# Tuning a nanobody against ribosomal protein eL30

The starting design was a 125-residue nanobody that sat with all three CDR loops and part of its framework against eL30, a large ribosomal subunit protein from a Hadesarchaea archaeon. Every structure here, and every gain, loss or tie, was computed rather than measured.

Target sequence: MDMEKELARAMQTGKVVLGTDRSLKAVKRGEAKLVILASNCPEDVADDFKHYSKISELKVIHLDKNSRELGIICGVPFTVNVLAVIDPGDSAILSAVGSG

Starting nanobody: DVQLVESGGGLVNPGGSLRLSCAASGRTSSIYWMGWFRQAPGKEREFVVAIFGGGNTVDAVSLEGRFTISRDNAKNTVYLQINSLRPEDTAVYYCASLVPRGGAYYPPDGAEYYWGQGTLVTVSS

Computed backbone of the complex, before any changes:
Amino acid sequence: MDMEKELARAMQTGKVVLGTDRSLKAVKRGEAKLVILASNCPEDVADDFKHYSKISELKVIHLDKNSRELGIICGVPFTVNVLAVIDPGDSAILSAVGSG
Amino acid sequence: DVQLVESGGGLVNPGGSLRLSCAASGRTSSIYWMGWFRQAPGKEREFVVAIFGGGNTVDAVSLEGRFTISRDNAKNTVYLQINSLRPEDTAVYYCASLVPRGGAYYPPDGAEYYWGQGTLVTVSS
Repeated sequence: MDMEKELARAMQTGKVVLGTDRSLKAVKRGEAKLVILASNCPEDVADDFKHYSKISELKVIHLDKNSRELGIICGVPFTVNVLAVIDPGDSAILSAVGSG
Repeated sequence: DVQLVESGGGLVNPGGSLRLSCAASGRTSSIYWMGWFRQAPGKEREFVVAIFGGGNTVDAVSLEGRFTISRDNAKNTVYLQINSLRPEDTAVYYCASLVPRGGAYYPPDGAEYYWGQGTLVTVSS
């Protein structure tokens, strides 16, 4: 499964929020279905999201891509430490994570 | 082979508002996102905001939500609403689009940026 292609498809056809603060807000509102962390996401930031995955059905994964690479995958000209998928759109991104 | 034409720039007072427009033509069905950058005098061009094909939007956190993008799909036009204008918002504002090459669904190596000519926004001090 190509997680990078599915993320790009979710960016284009679904609803994905980028950035630590916006992702955390989406998680707190119960809107997020998946959180993806860059490989170099600061540990204290990652721990906040992992806490929510323990008390809810939210899935949180690390992608083996640093924040610059994750930005490129999303098609944006800035680094992305954290993103939250609210609506997968036409992507299979939620199914790909669940098969793991 | 996407053409972008901006309009709506001008001189405004601090605290005012301005709406910029960008009309796209050509191979518009291939656009991954449309958006806005700006370049202040003596500074590097910086990202402002973008809207993706399905309506998902992304903006620069440093702009604190003062910049809002919207789209009229029937006209292939995006709009940038700029509120609470400050002198530091003075810049040339460029419409931009990202177009995946061929049948690719995502960058990295298969996408191109297309740029408009720029429209000047001046906020008097």

Numbering runs sequentially along each chain, without an antibody scheme. In CDR1, Tyr32 and Trp33 hydrogen-bonded to the backbone of target Ala8 and Gly75, respectively. CDR2 lay along target Met11, Gln12, Lys15, Val16 and Leu18, and its Asp59 formed a salt bridge with target Arg22. Framework residues Phe37 and Phe47 covered target Pro77, while CDR3 spanned the target's first helix and its Gly75 loop.

## CDR3, CDR1 and the target's first helix

The first mutant, Y106T, replaced a tyrosine that lay against target Glu4, Lys5 and Ala8. The modelled interface improved, making this the running best. Thr106 kept only the Lys5 contact, but its neighbours shifted: Tyr105 left target Arg9 to hydrogen-bond with the backbone of target Ile72, and Pro107 moved onto target Ala8. A smaller side chain may have let the loop settle better.

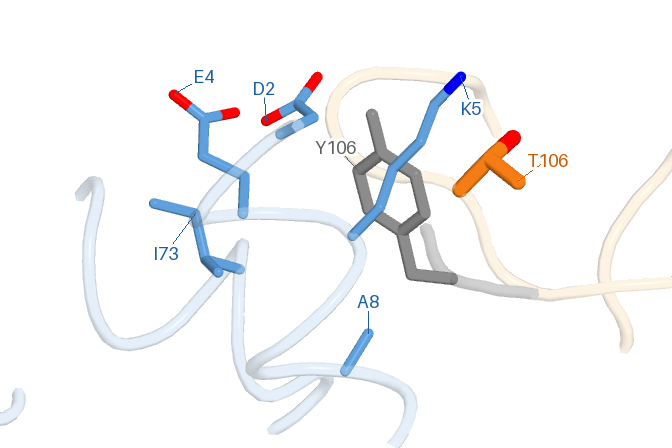
Y106T near target Glu4, Lys5 and Ala8, with the old side chain gray, the new one orange and target residues blue. Throughout, dashed lines are the polar contacts of just the one model drawn; the discussion ignores those that don't recur across predictions.

Next came Y32A, L98M, P108L and Y113I. Tyr32 had bonded to target Ala8 and leaned on Gln12, Leu98 had covered target Gly75, Tyr113 had grazed target Pro77, and Pro108 had lacked a steady partner. This mutant came out far behind in the prediction. The pose shifted, and although Leu108 reached target Ile72, Ala32 barely met the target and Met98 and Ile113 had no stable contact. Lost packing at positions 32 and 98 was a plausible cause.

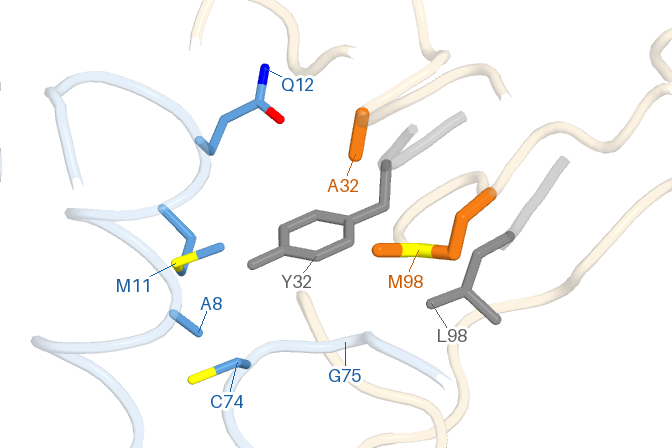
Y32A and L98M beside target Ala8, Gln12 and Gly75.

Y105S, P108S and D109Q removed the tyrosine that met target Ile72 and Gly75, along with two residues lacking regular contacts. The prediction hardly moved, and the running best stayed. Ser105 brushed target Lys5, Ser108 rested on target Ile73, and Pro107 returned to target Gly75, perhaps offsetting the lost ring.

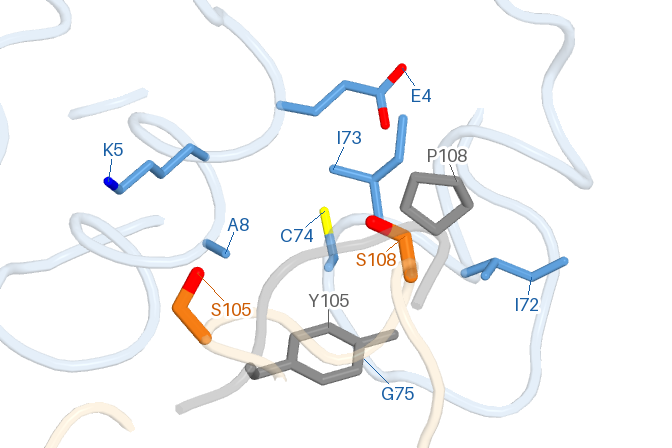
Y105S and P108S near target Lys5, Ile72 and Ile73.

Y32G, G53I and T106I altered Tyr32, on target Ala8 and Gln12; Gly53, just touching target Gln12; and Thr106, on target Lys5. The modelled interface deteriorated sharply. No reliable pose emerged, so contacts could not explain why, though losing a ring and putting a branched side chain in glycine's place could both have disturbed the fit.

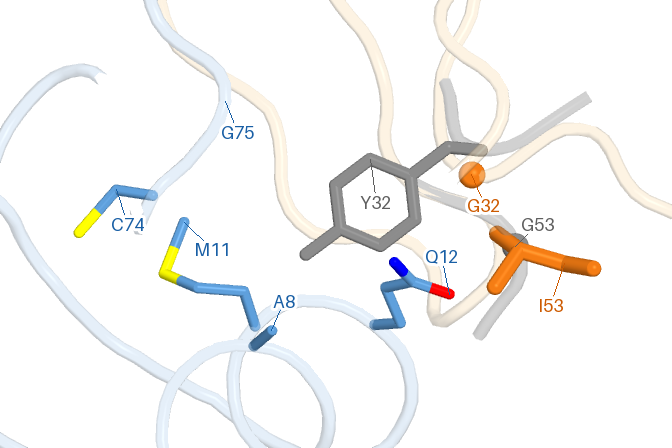
Y32G and G53I near target Ala8, Met11 and Gln12.

## CDR1 and CDR2 around target Gln12 and Val16

The next mutant combined Y32I, N56Q, T57I and E112T. Tyr32 still held target Ala8 and Gln12, Asn56 by now only skimmed target Met11 and Gly14 to Val16, and the other two had no steady contact. It came out ahead in the prediction, and all four mutations were carried forward. Ile32 gave up the Ala8 bond but stayed against Gln12. Gln56 hydrogen-bonded to the backbone of target Met11 and Val16 and lay against Lys15. Glutamine's extra reach may have helped, although no mutant isolated it.

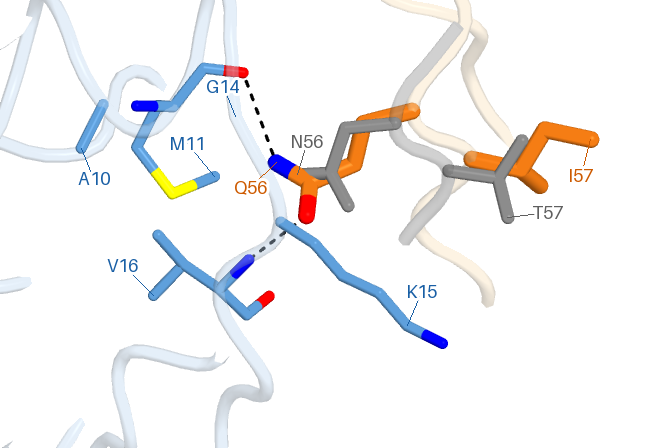
N56Q and T57I beside target Met11, Lys15 and Val16.

S30G trimmed a CDR1 serine with no lasting target contact. The result was level with the running best and was not kept. Gly30 found no partner either.

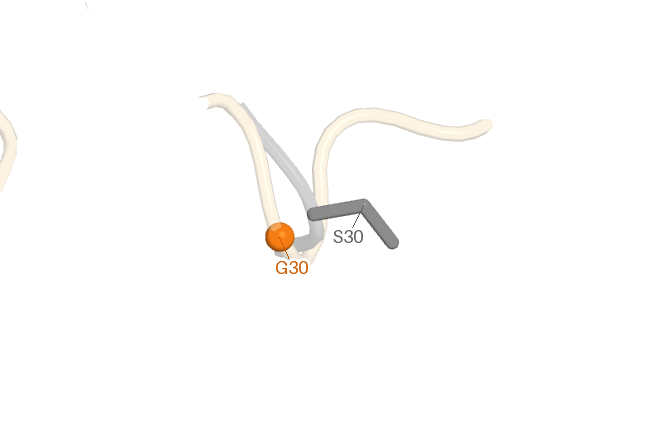
S30G, with no target residue close enough to draw.

F52I, Q56I, V58I and T106Q changed Phe52 on target Met11, the backbone-bonding Gln56, Val58 on target Leu18 and Phe78, and Thr106 at the edge of target Lys5. The mutant fell far behind in the prediction and could not be placed with confidence. Isoleucine's side chain cannot hydrogen-bond as glutamine's does, which was one possible cost among several.

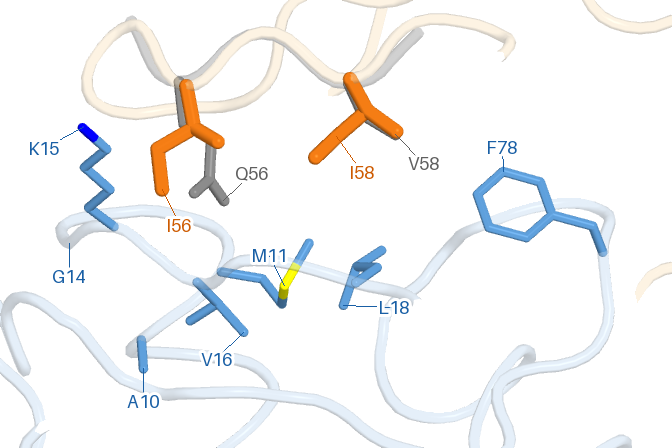
V58I and Q56I laid onto the earlier design's pose, near target Met11, Val16, Leu18 and Phe78.

## CDR3 near target Glu4, and the Leu18 patch

P100L, Y105D and P108S replaced two prolines without steady contacts and the tyrosine bonded to target Ile72. The modelled interface improved, and the trio joined the running best. Ser108 hydrogen-bonded to target Glu4, Asp105 lightly touched target Lys5, and Leu100 stayed unengaged. Thr106 also gained target Ala8, and Pro107 traded target Ile73 for Gly75. P108S had appeared earlier without that bond or any gain, so its value probably depended on the surrounding loop.

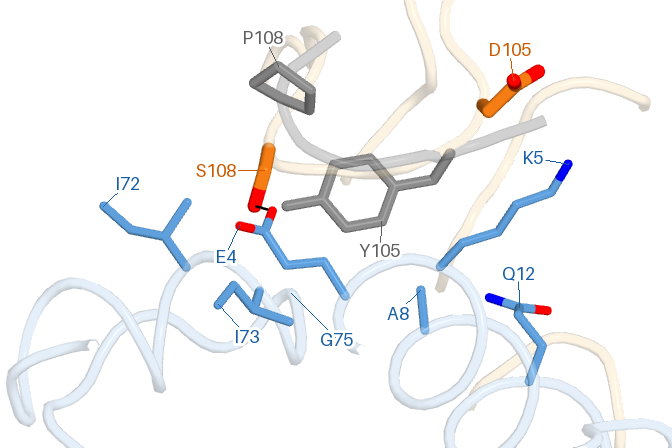
Y105D and P108S near target Glu4, Lys5 and Ile72.

I32L, V58M, T106V and S108N all altered contact residues: Ile32 had met target Gln12 through a backbone hydrogen bond, Val58 target Leu18 and Phe78, Thr106 target Lys5 and Ala8, and Ser108 target Glu4. The prediction put this mutant far behind. Most contacts survived, although Met58 exchanged target Phe78 for Met11. Compact valine may have suited that hydrophobic patch better, but the contacts did not account for so large a drop.

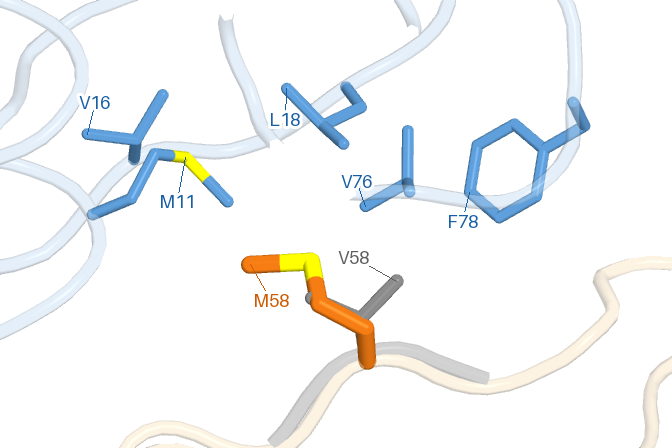
V58M among target Met11, Leu18 and Phe78.

D109Q removed a CDR3 charge that had no regular partner on the target. The modelled interface was essentially unchanged, so Asp109 stayed. The glutamine likewise made no steady contact.

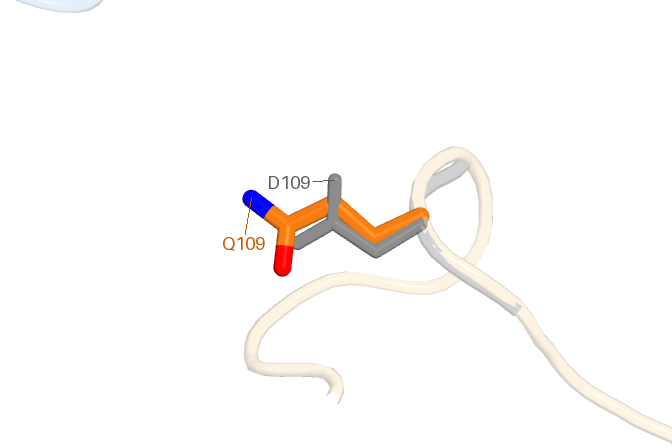
D109Q, with no target residue within drawing range.

## The loops around target Met11 and Gly75

I32V, F52L and G53T involved Phe52, on target Met11, and two residues with backbone hydrogen bonds to target Gln12. A large deterioration followed in the model. Val32 kept its bond and Leu52 reached both target residues, but Thr53 only grazed Gln12. Hydrogen bonds also vanished from Gly54 to target Gln12, Gln56 to target Met11 and Ser108 to target Glu4. Glycine permits turns that threonine resists, so CDR2 may have been distorted.

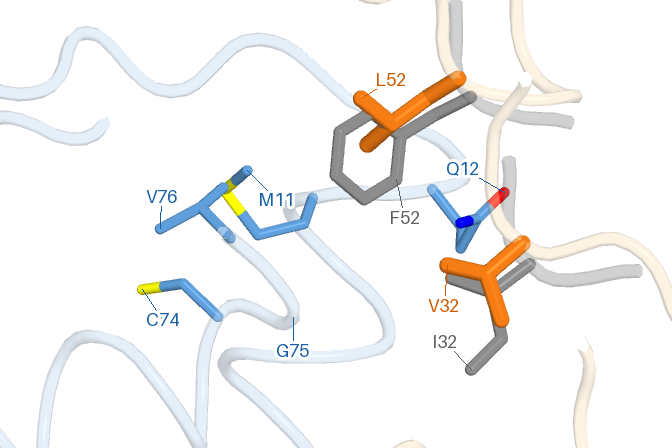
F52L and I32V near target Met11, Gln12 and Gly75.

R101L swapped a CDR3 arginine that lacked stable target contact. It roughly tied with the running best and was left out. Leu101 did not engage the target either, which probably explained the tie.

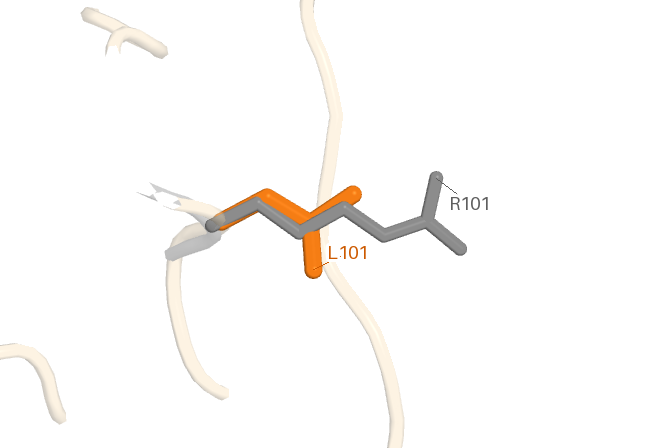
R101L, with no target residue near enough to show.

In I32T, F52Y, G54M and P107I, the outgoing Ile32 and Gly54 had bonded to target Gln12, while Phe52 and Pro107 had rested on target Met11 and Gly75. This combination came out far behind in the prediction. Tyr52 and Ile107 preserved their packing, with Tyr52 adding target Leu18, but Thr32 and Met54 lost the bonds to Gln12. That again suggested the backbone fit there mattered.

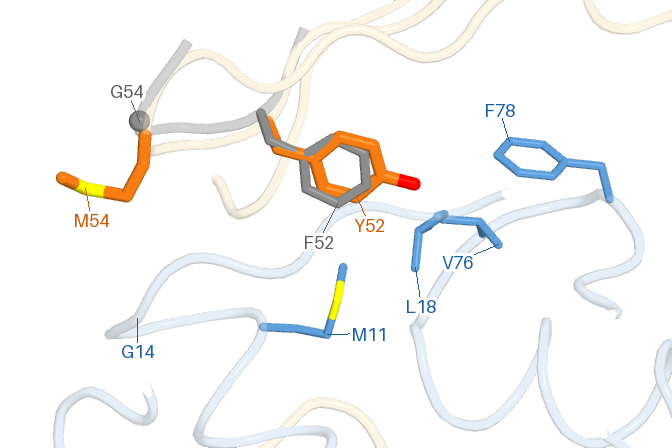
F52Y and G54M near target Met11, Gly14 and Leu18, with the old binder laid onto the new pose.

Q56S, L98S, D105E and P107F changed Gln56, bonded to target Met11 and Val16; Leu98 and Pro107, both on target Gly75; and Asp105, near target Lys5. The modelled interface deteriorated greatly. Glu105 gained a salt bridge to Lys5, and Phe107 spread over target Ala8 and Ile73 to Gly75, but both serines barely reached the target. Phe47 also left target Pro77, and Asp59 lost its backbone bond to target Arg22. The new contacts apparently could not repay those losses.

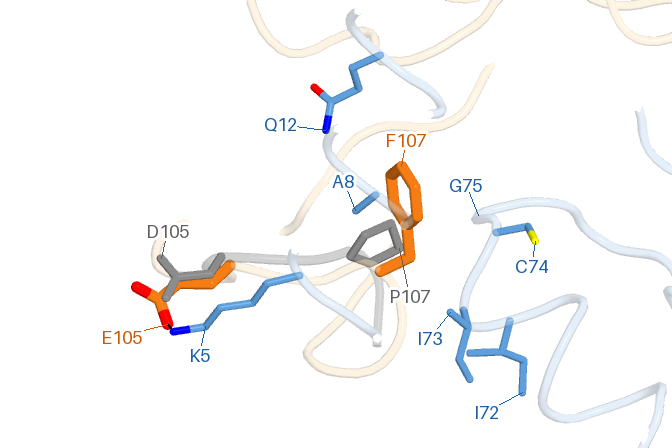
P107F and D105E near target Lys5, Ala8, Ile73 and Gly75.

W33L, F52W, G54T and Q56Y replaced Phe52 on target Met11 and the residues bonded to the target backbone at Gly75, Gln12, Met11 and Val16. The mutant trailed far behind in the prediction. With no dependable pose to inspect, crowding in CDR2 and lost hydrogen bonds remained guesses.

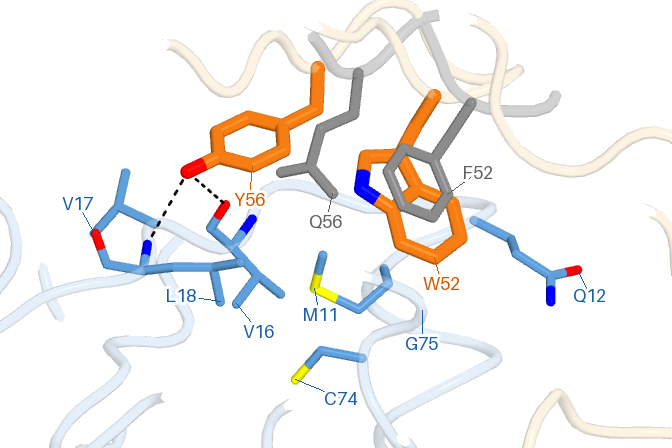
Q56Y and F52W near target Met11, Gln12, Val16 and Leu18.

## CDR1 and the polar contacts

S30G was tried again on the newer running best, where Ser30 still had no steady contact. The modelled interface held level, and serine was retained. Gly30 again stayed out of the interface.

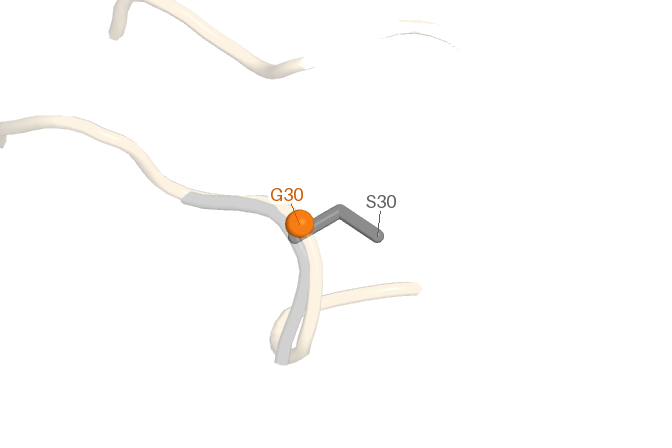
S30G in the newer background, with no target residue close enough to draw.

I32L, Q56N and S108N made conservative changes to residues hydrogen-bonded to the target: Ile32 to Gln12, Gln56 to Met11 and Val16, and Ser108 to Glu4. The mutant came out behind in the prediction. Leu32 and Asn56 kept their bonds, but Asn56 no longer lay against target Lys15 and Val16, and Asn108 left target Glu4 for Ile72. Either loss could have contributed. The earlier mutant containing I32L and S108N had fallen further, hinting that V58M or T106V had carried its own cost.

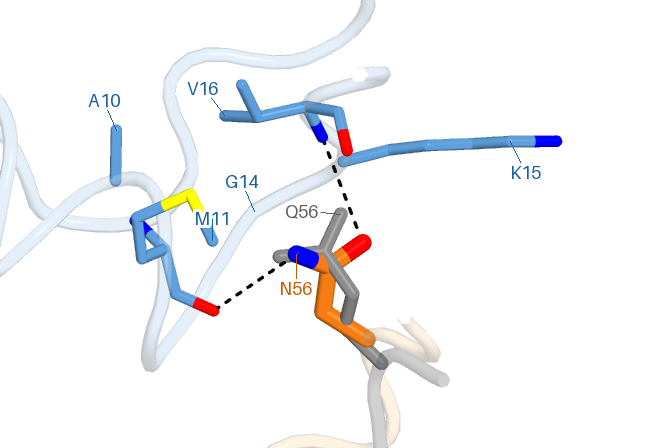
Q56N beside target Met11, Lys15 and Val16.

## The whole interface

The overall best design carried Y32I, N56Q, T57I, P100L, Y105D, Y106T, P108S and E112T. It came out far ahead of the start, with a confidently predicted interface.

Final nanobody: DVQLVESGGGLVNPGGSLRLSCAASGRTSSIIWMGWFRQAPGKEREFVVAIFGGGQIVDAVSLEGRFTISRDNAKNTVYLQINSLRPEDTAVYYCASLVLRGGADTPSDGATYYWGQGTLVTVSS

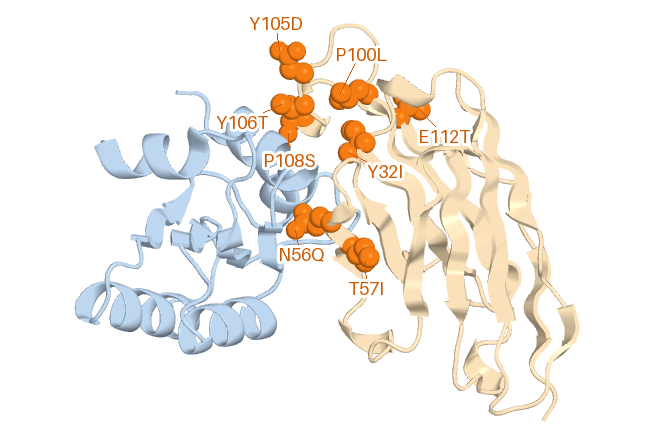
The final complex, with the target pale blue, the binder pale orange and side chains that differ from the start as orange spheres.

The predictions favored a binder that hydrogen-bonded to this target's exposed backbone. Trp33 met target Gly75, Gly53 and Gly54 fitted against target Gln12 alongside Ile32, and Gln56 offered an amide long enough to bond with target Met11 and Val16 while lying against Lys15. Hydrophobic side chains surrounded these bonds: Phe52 on target Met11, Val58 on target Leu18 and Phe78, Phe37 and Phe47 on target Pro77, and Leu98 and Pro107 on target Gly75. At the edges, acidic Asp59 paired with target Arg22, and small, polar Thr106 and Ser108 suited the target's first helix.

Single mutations at binder positions 30, 101 and 109 made little difference. The predictions disfavored mutants that put side chains on Gly53 or Gly54, or replaced Phe52, Gln56, Val58 or Leu98, even when new contacts appeared elsewhere. Those mutations always came in groups, so the evidence supported preserving these positions as a set more strongly than any one alone.